A glutamate on a helix anchors this site: three binder loops crowd around it, and much of the interface can be read by asking what each of them offers that one acidic side chain and its neighbors. The target is the plasmid stabilization protein from an unclassified *Novosphingobium*, and the sequence used may be one domain of it. The binder is a nanobody of 121 residues.

Target sequence: MHEVRISRQAQADLEEIQLRSLTEFGAPTTRAFMAGFDDIFARLKMYPLVGRVRPEYGRNVRSCLRAPYLVLYRFEADIVSIQRILHSSRRTEPLGKGEP

Starting nanobody: QVQLVESGGGSVQAGGSLRLSCAASGVTSIGGVIGWFRQAPGKQREFVAAISSRRGRAYYADSVKGRFTITRDNAKNTMYLQMDSLKPEDTAVYYCNAFFLTSGGLLEYYWGQGTQVTVSS

The predicted pose of the binder on its target:
């Protein structure tokens, strides 16, 4: 199994997704929805190359879909690094401007 | 082990105020969302308020906006819910809830034991 690391930006993305879902749909729906991200992370521990290659986001960047969100990750040196978790509608915005 | 301990529940007359506290222990320094849910007799547990650990951003259910305020004290690892202008329909068991990301990339959820809030007309 490979190590999965979640970046500070991706952690903030997950917090925003959870908060938004809690206010709109309540706890049971939000818990079920957020479990889908756990499933993706568990899958990437076993199969880090399963995601679609995304050269437009950078070298070694891949994606997994948890609709309506896109999980962007990089696999390098046997480590899966979760970079961002973005709503699919934001894919049209420039990404280089989101540096911390 | 992560533990959440609620305090501050009790009985109050309508229009009164209460302040709930949720103290978290066993937490190192992972990002997360901590908040309050409530369950009235015969009803499903419902969202009340939550605050993010990283940015301190707060969200509220429509039924409590303008009356309840959630804050956190990071030095004490404690979250507060100030409840003002209380109504009889606010009567419920209030549960602290926390969501933490582990070092292994797993999302873990923790609940407190609940504290009773009773608002008399």

Numbering is sequential along each chain, so nanobody positions will not match the usual antibody schemes. The glutamate is target Glu15. In the starting model, binder Val33 in CDR1 packed against it, as did Ser52 and Arg54 in CDR2, while Ser53 hydrogen-bonded to it. Binder Arg57 and Tyr59 engaged target Glu16 next door. CDR3 reached further out, with Leu101 on target Ile6 and Gln11, and Leu107 on target Met34. All of this comes from modelling: every effect described here is a structure prediction model's score of the interface, and no experiment has confirmed any of them. Each candidate was compared with the parent, the best design so far, and replaced it only if it was predicted to do better.

The first change made to the binder was G104Y/G105I, and the predicted outcome for binding was no change, so the parent stayed. Both positions sit in CDR3. Gly104 had given a backbone hydrogen bond to target Lys45, and Gly105 made only glancing contact with the target. Tyr104 packed on target Val4 and Lys45 and hydrogen-bonded to the lysine through its side chain, while Ile105 also lay against Lys45. The contacts grew without a predicted gain, and they do not explain why.

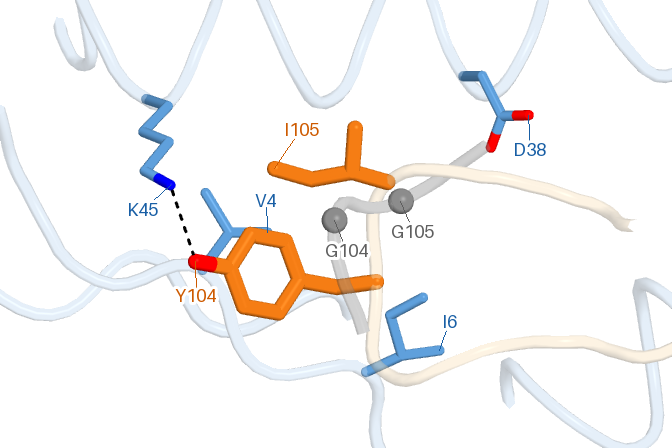
Close-up of G104Y/G105I, with the old side chains in gray, the new ones in orange and target residues Val4, Ile6, Asp38 and Lys45 in blue. The close-ups each come from a single predicted structure, whose polar contacts are dashed; the description keeps to bonds found in a majority of the models.

Next came L101M, also in CDR3, and this variant was predicted to bind the target about as tightly as the parent, which was kept. Leu101 had packed on target Ile6 and Gln11. Met101 held both and added target Leu14. One flexible apolar side chain had replaced another of similar size, which probably accounts for the small effect.

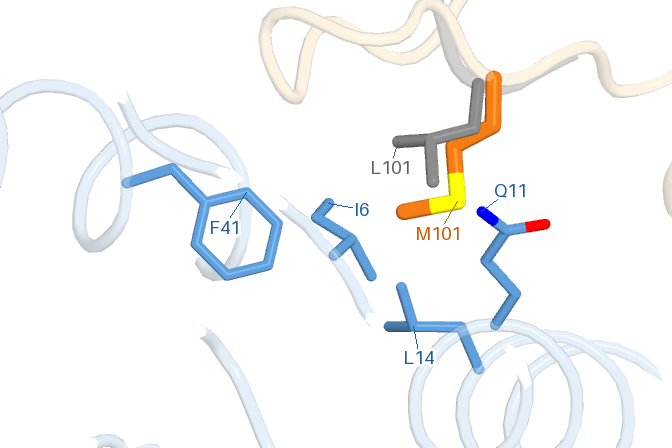
Close-up of L101M, with target residues Ile6, Gln11, Leu14 and Phe41.

Predicted binding affinity following R54I turned out higher, and Ile54 went into the parent. In CDR2, Arg54 had hydrogen-bonded to target Gln11 and packed on Gln11 and Glu15. Ile54 gave up that hydrogen bond but packed on target Arg8, Gln11, Ala12 and Glu15, with its backbone hydrogen-bonded to Glu15. Elsewhere, binder Tyr59 lost its hydrogen bond to Glu16. The likely reason for the gain is that a compact apolar side chain covered more of this helix than the charged one had.

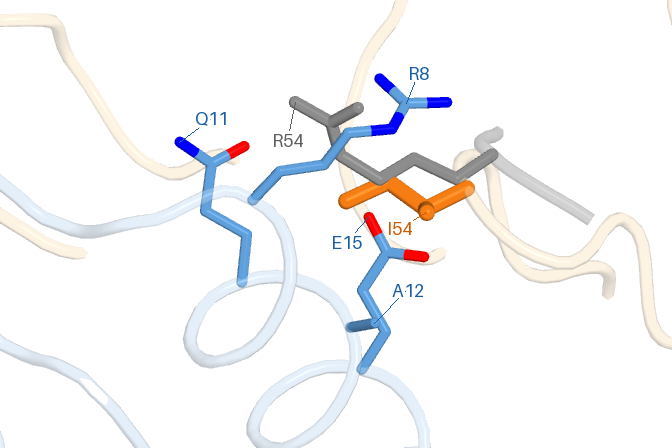
Close-up of R54I, with target residues Arg8, Gln11, Ala12 and Glu15.

Predicted affinity for the target after I54L/R57K was reduced, so neither swap was kept. Leu54 preserved the backbone hydrogen bond to Glu15 and the packing on Gln11, Ala12 and Glu15, but no longer touched target Arg8. Lys57, also in CDR2, kept the salt bridge to target Glu16 but lost the packing that Arg57 had made there. Lysine carries the same charge on a slimmer end group, which may have cost some contact, though the pair does not show which swap did the harm.

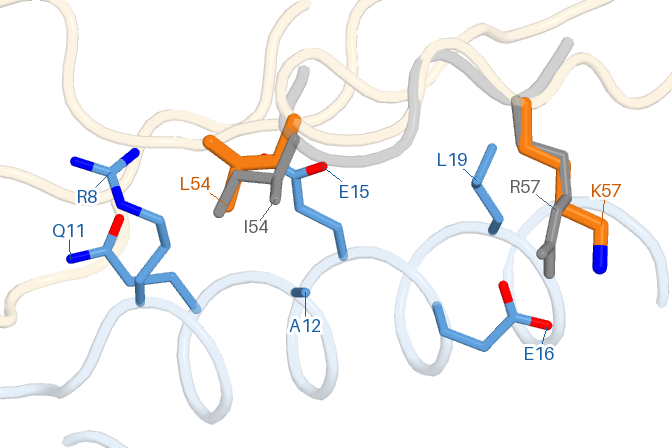
Close-up of I54L/R57K, with target residues Arg8, Gln11, Ala12, Glu15, Glu16 and Leu19.

For the L106R/L107T variant, the interface with the target was predicted to bind better, and both swaps were carried forward. These are neighbors in CDR3. Leu107 had packed on target Met34 and Asp38, with a backbone hydrogen bond to the aspartate. Thr107 kept that backbone bond and added one from its side chain. Position 106 lay only at the fringe of Asp38 before and after. A polar side chain plausibly suits an aspartate better than leucine does, but the two swaps were not separated.

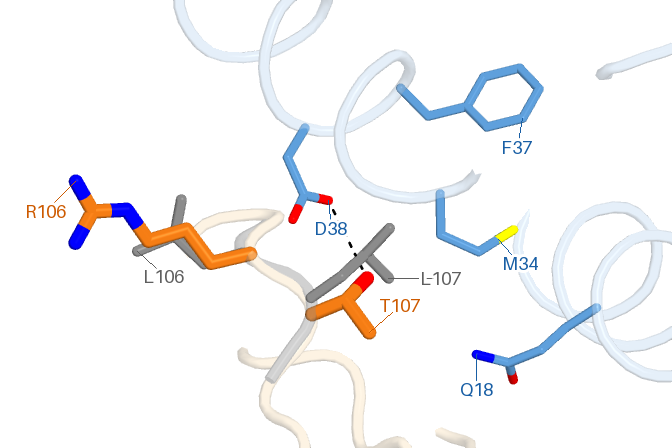
Close-up of L106R/L107T, with target residues Gln18, Met34, Phe37 and Asp38.

The next change was I30L, in CDR1, and the predicted outcome for binding was again no change; the parent stood. Neither Ile30 nor Leu30 held a steady contact with the target. Swapping one aliphatic side chain for another of the same size, away from the interface, gave little reason to expect an effect.

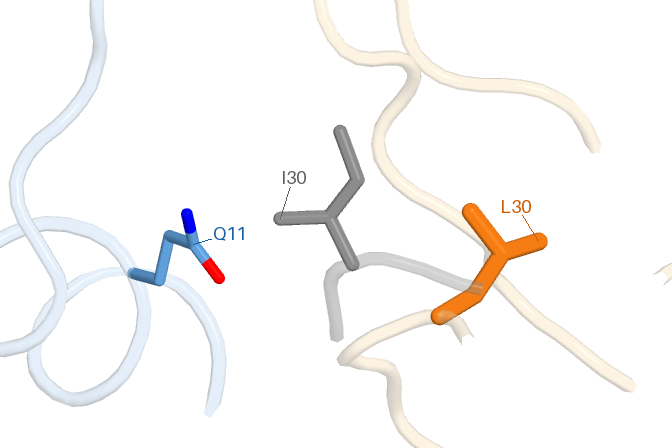
Close-up of I30L, with target residue Gln11.

The G31S/I54V variant was predicted to bind the target less tightly than the parent, and it was dropped. Ser31, in CDR1, gained a hydrogen bond to target Gln11 where the glycine had made no steady contact. Val54 kept the backbone bond to Glu15 but lost its reach to target Arg8. Nearby, binder Arg55 lost its salt bridge with target Asp13. Valine is shorter than isoleucine, which may explain the lost packing, but the two swaps came together and the blame cannot be assigned.

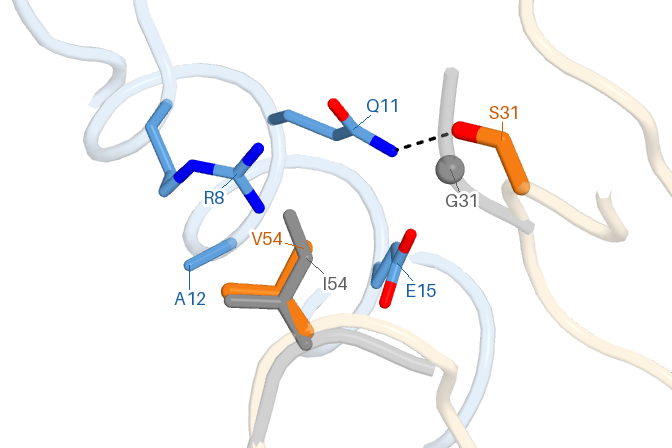
Close-up of G31S/I54V, with target residues Arg8, Gln11, Ala12 and Glu15.

Predicted binding affinity following G32N/F99E turned out lower, and the parent was retained. Gly32 in CDR1 had offered a backbone hydrogen bond to target Glu15; Asn32 made only marginal contact. In CDR3, Phe99 had packed on target Gln18, and Glu99 replaced that with a hydrogen bond. The backbone bond from binder Thr107 to Asp38 also disappeared. Trading an aromatic ring for a charged side chain probably cost apolar contact, although the asparagine may have contributed.

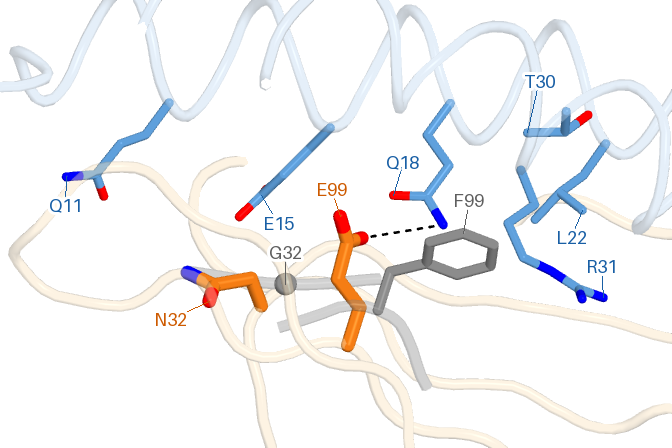
Close-up of G32N/F99E, with target residues Gln11, Glu15, Gln18, Leu22, Thr30 and Arg31.

Predicted affinity for the target after G105L was improved, and Leu105 joined the parent. The glycine had only grazed target Ile6, Asp38 and Phe41. Leucine packed on target Val4, Ile6 and Phe41, an apolar side chain among apolar neighbors, which is the likely source of the gain. The earlier Ile105, introduced beside Tyr104, had lain against Lys45 instead.

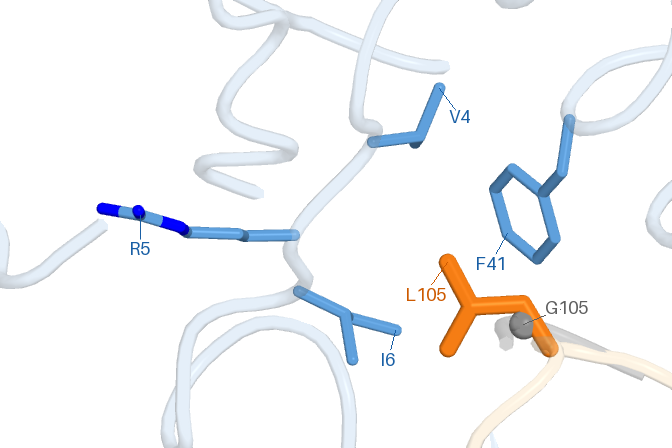
Close-up of G105L, with target residues Val4, Arg5, Ile6 and Phe41.

For the I51Q/I54F variant, the interface with the target was predicted to bind worse, so the parent was unchanged. Position 51, in CDR2, only brushed target Leu19 with either side chain. Phe54 still packed on Gln11, Ala12 and Glu15 but lost both target Arg8 and the backbone bond to Glu15, and binder Arg55 again lost its salt bridge to Asp13. The bulkier ring may fit poorly here, but Gln51 cannot be excluded as a cause.

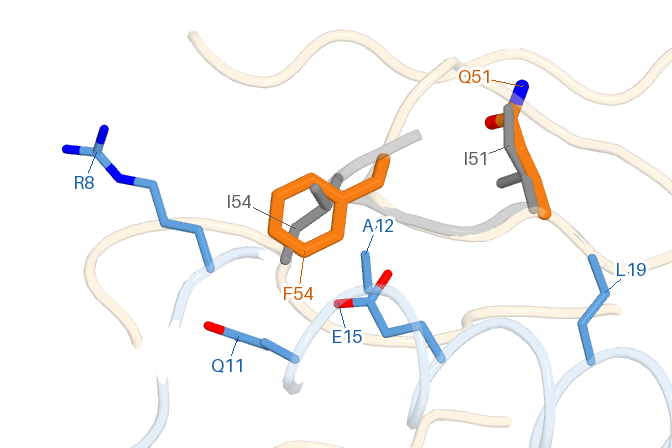
Close-up of I51Q/I54F, with target residues Arg8, Gln11, Ala12, Glu15 and Leu19.

The change after that was I51P/G104Y, and the predicted outcome for binding was a large decline; the parent was kept. The model no longer placed either residue reliably against the target, so there were no contacts to compare. Tyr104 had been tolerated earlier beside Ile105, which casts some suspicion on the proline, whose ring restricts the backbone. That remains a guess, since the pair was never split.

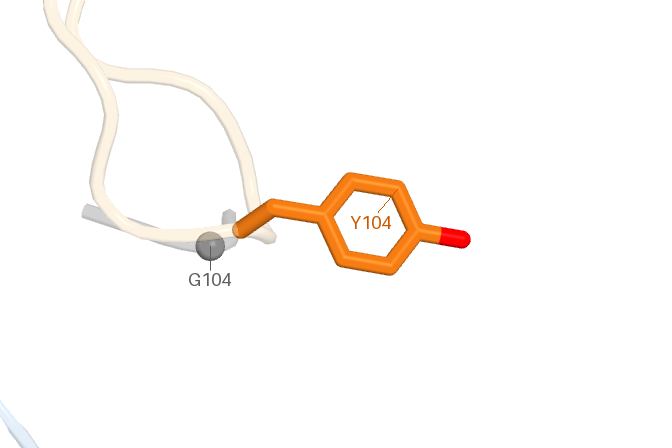
Close-up of G104Y from the I51P/G104Y candidate, with no target residue close enough to be drawn.

The I34M/R57S variant was predicted to bind the target more tightly than the parent, and it became the new one. Position 34, in CDR1, had no steady target contact before or after. Arg57 had formed a salt bridge with target Glu16 while sitting near the like-charged target Arg20; Ser57 made a hydrogen bond to Glu16 instead. Binder Ser52 also gained one to Glu16, while some framework packing by Phe37 and Phe47 was lost. Relief from the arginine repulsion may have helped, but Met34 might have contributed indirectly.

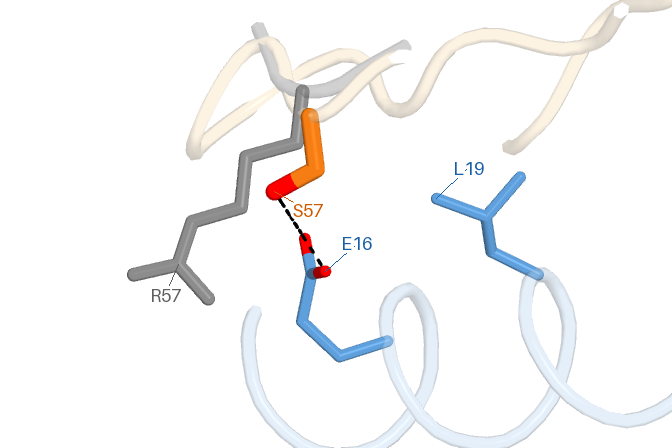
Close-up of R57S from the I34M/R57S candidate, with target residues Glu16 and Leu19.

Predicted binding affinity following I30W/I54Y turned out lower, and neither swap was kept. Trp30 touched target Gln11 as lightly as isoleucine had. Tyr54 kept its backbone bond to Glu15 and its packing on Arg8 and Ala12, but no longer packed on Gln11 or Glu15. The salt bridge from binder Arg55 to Asp13 went as well. A large aromatic ring may again have been too big at position 54, with Trp30 an unresolved partner.

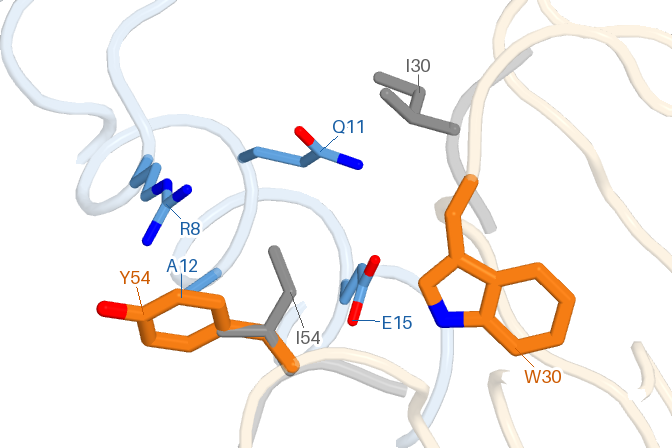
Close-up of I30W/I54Y, with target residues Arg8, Gln11, Ala12 and Glu15.

Predicted affinity for the target after S53G/Y109S was unchanged, and the parent stayed. In CDR2, Gly53 lost the side-chain hydrogen bond to Glu15 but kept the one from the backbone. In CDR3, Ser109 still packed on target Arg31 but gave up Ala27. The contacts that survived may have been the ones that mattered, though two opposing effects could also have cancelled.

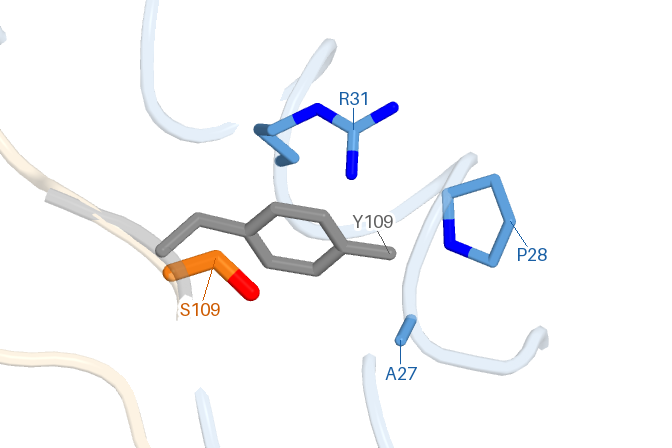
Close-up of Y109S from the S53G/Y109S candidate, with target residues Ala27, Pro28 and Arg31.

For the I54L variant, now tested alone, the interface with the target was predicted to bind no differently, and Ile54 was retained. Leu54 made every contact isoleucine had: Arg8, Gln11, Ala12 and Glu15, plus the backbone bond. The two side chains are equal in size and both apolar. This suggests that leucine was not the main problem in the earlier pair with Lys57, although the parent had changed in between.

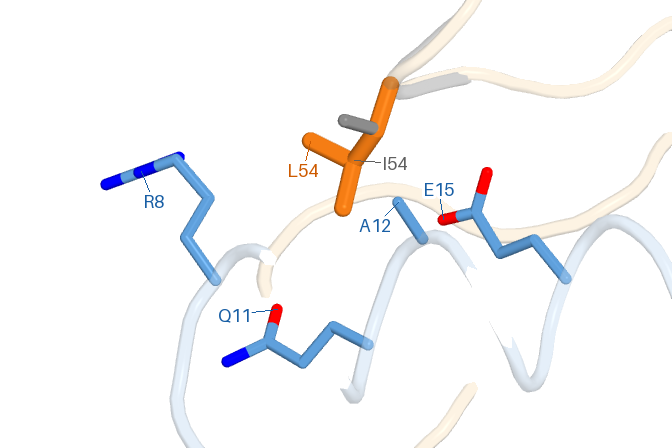
Close-up of I54L, with target residues Arg8, Gln11, Ala12 and Glu15.

Another change at position 30, I30Y, had a predicted outcome of no change for binding, and the parent held. Tyr30 packed on target Ile6 and Gln11, where isoleucine had only skimmed Gln11. The added contact brought no predicted benefit, and the model gives no clear reason.

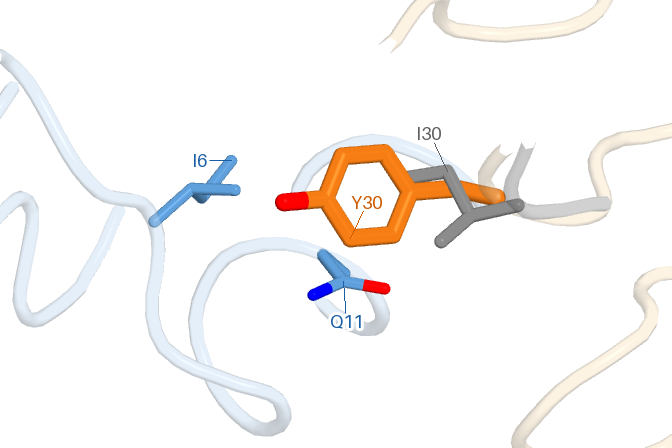
Close-up of I30Y, with target residues Ile6 and Gln11.

The I51V variant was predicted to bind the target about as tightly as the parent, which was not replaced. Val51 touched target Leu19 as faintly as isoleucine had, and both are branched apolar side chains, so a small effect is unsurprising.

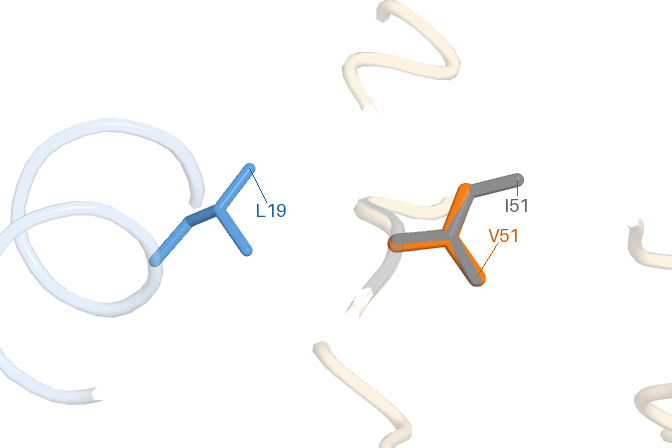
Close-up of I51V, with target residue Leu19.

The best design overall was therefore the parent established by I34M/R57S, which also carried R54I, L106R/L107T and G105L. It was predicted to bind far better than the starting nanobody, with a confidently modelled interface.

Final nanobody: QVQLVESGGGSVQAGGSLRLSCAASGVTSIGGVMGWFRQAPGKQREFVAAISSIRGSAYYADSVKGRFTITRDNAKNTMYLQMDSLKPEDTAVYYCNAFFLTSGLRTEYYWGQGTQVTVSS

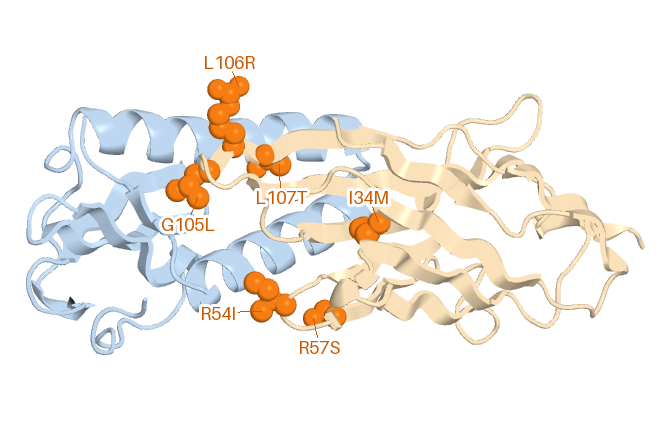
The whole final complex, with the target in pale blue, the binder in pale orange and the side chains that differ from the start as orange spheres.

What this target wants, as far as the predictions go, is a medium-sized aliphatic side chain at binder position 54, lying over target Arg8, Gln11, Ala12 and Glu15. Isoleucine and leucine served equally when compared directly. Valine, phenylalanine and tyrosine all appeared in weaker candidates, each with a partner swap, and each time the neighboring salt bridge from Arg55 to Asp13 was lost. That makes Arg55 worth protecting.

At position 105, the predictions favor leucine, which fills the apolar patch of Val4, Ile6 and Phe41. Position 107 favors a small side chain that can hydrogen-bond to Asp38, here threonine, with the caveat that Arg106 arrived with it. Position 57 seems to prefer a short polar group facing Glu16: serine came with a gain and lysine with a loss, both in pairs. Phe99 is best left aromatic and Gly32 left alone, since glutamate and asparagine there failed together.

Other positions look forgiving. Leucine or tyrosine at 30, methionine at 101 and valine at 51 changed little, as did Gly53 and Ser109 together. Proline at 51 is best avoided, with the doubt that Tyr104 accompanied it. More contact did not reliably mean a better prediction; what the predictions favor is side chains matched in size and polarity to the target residues they meet.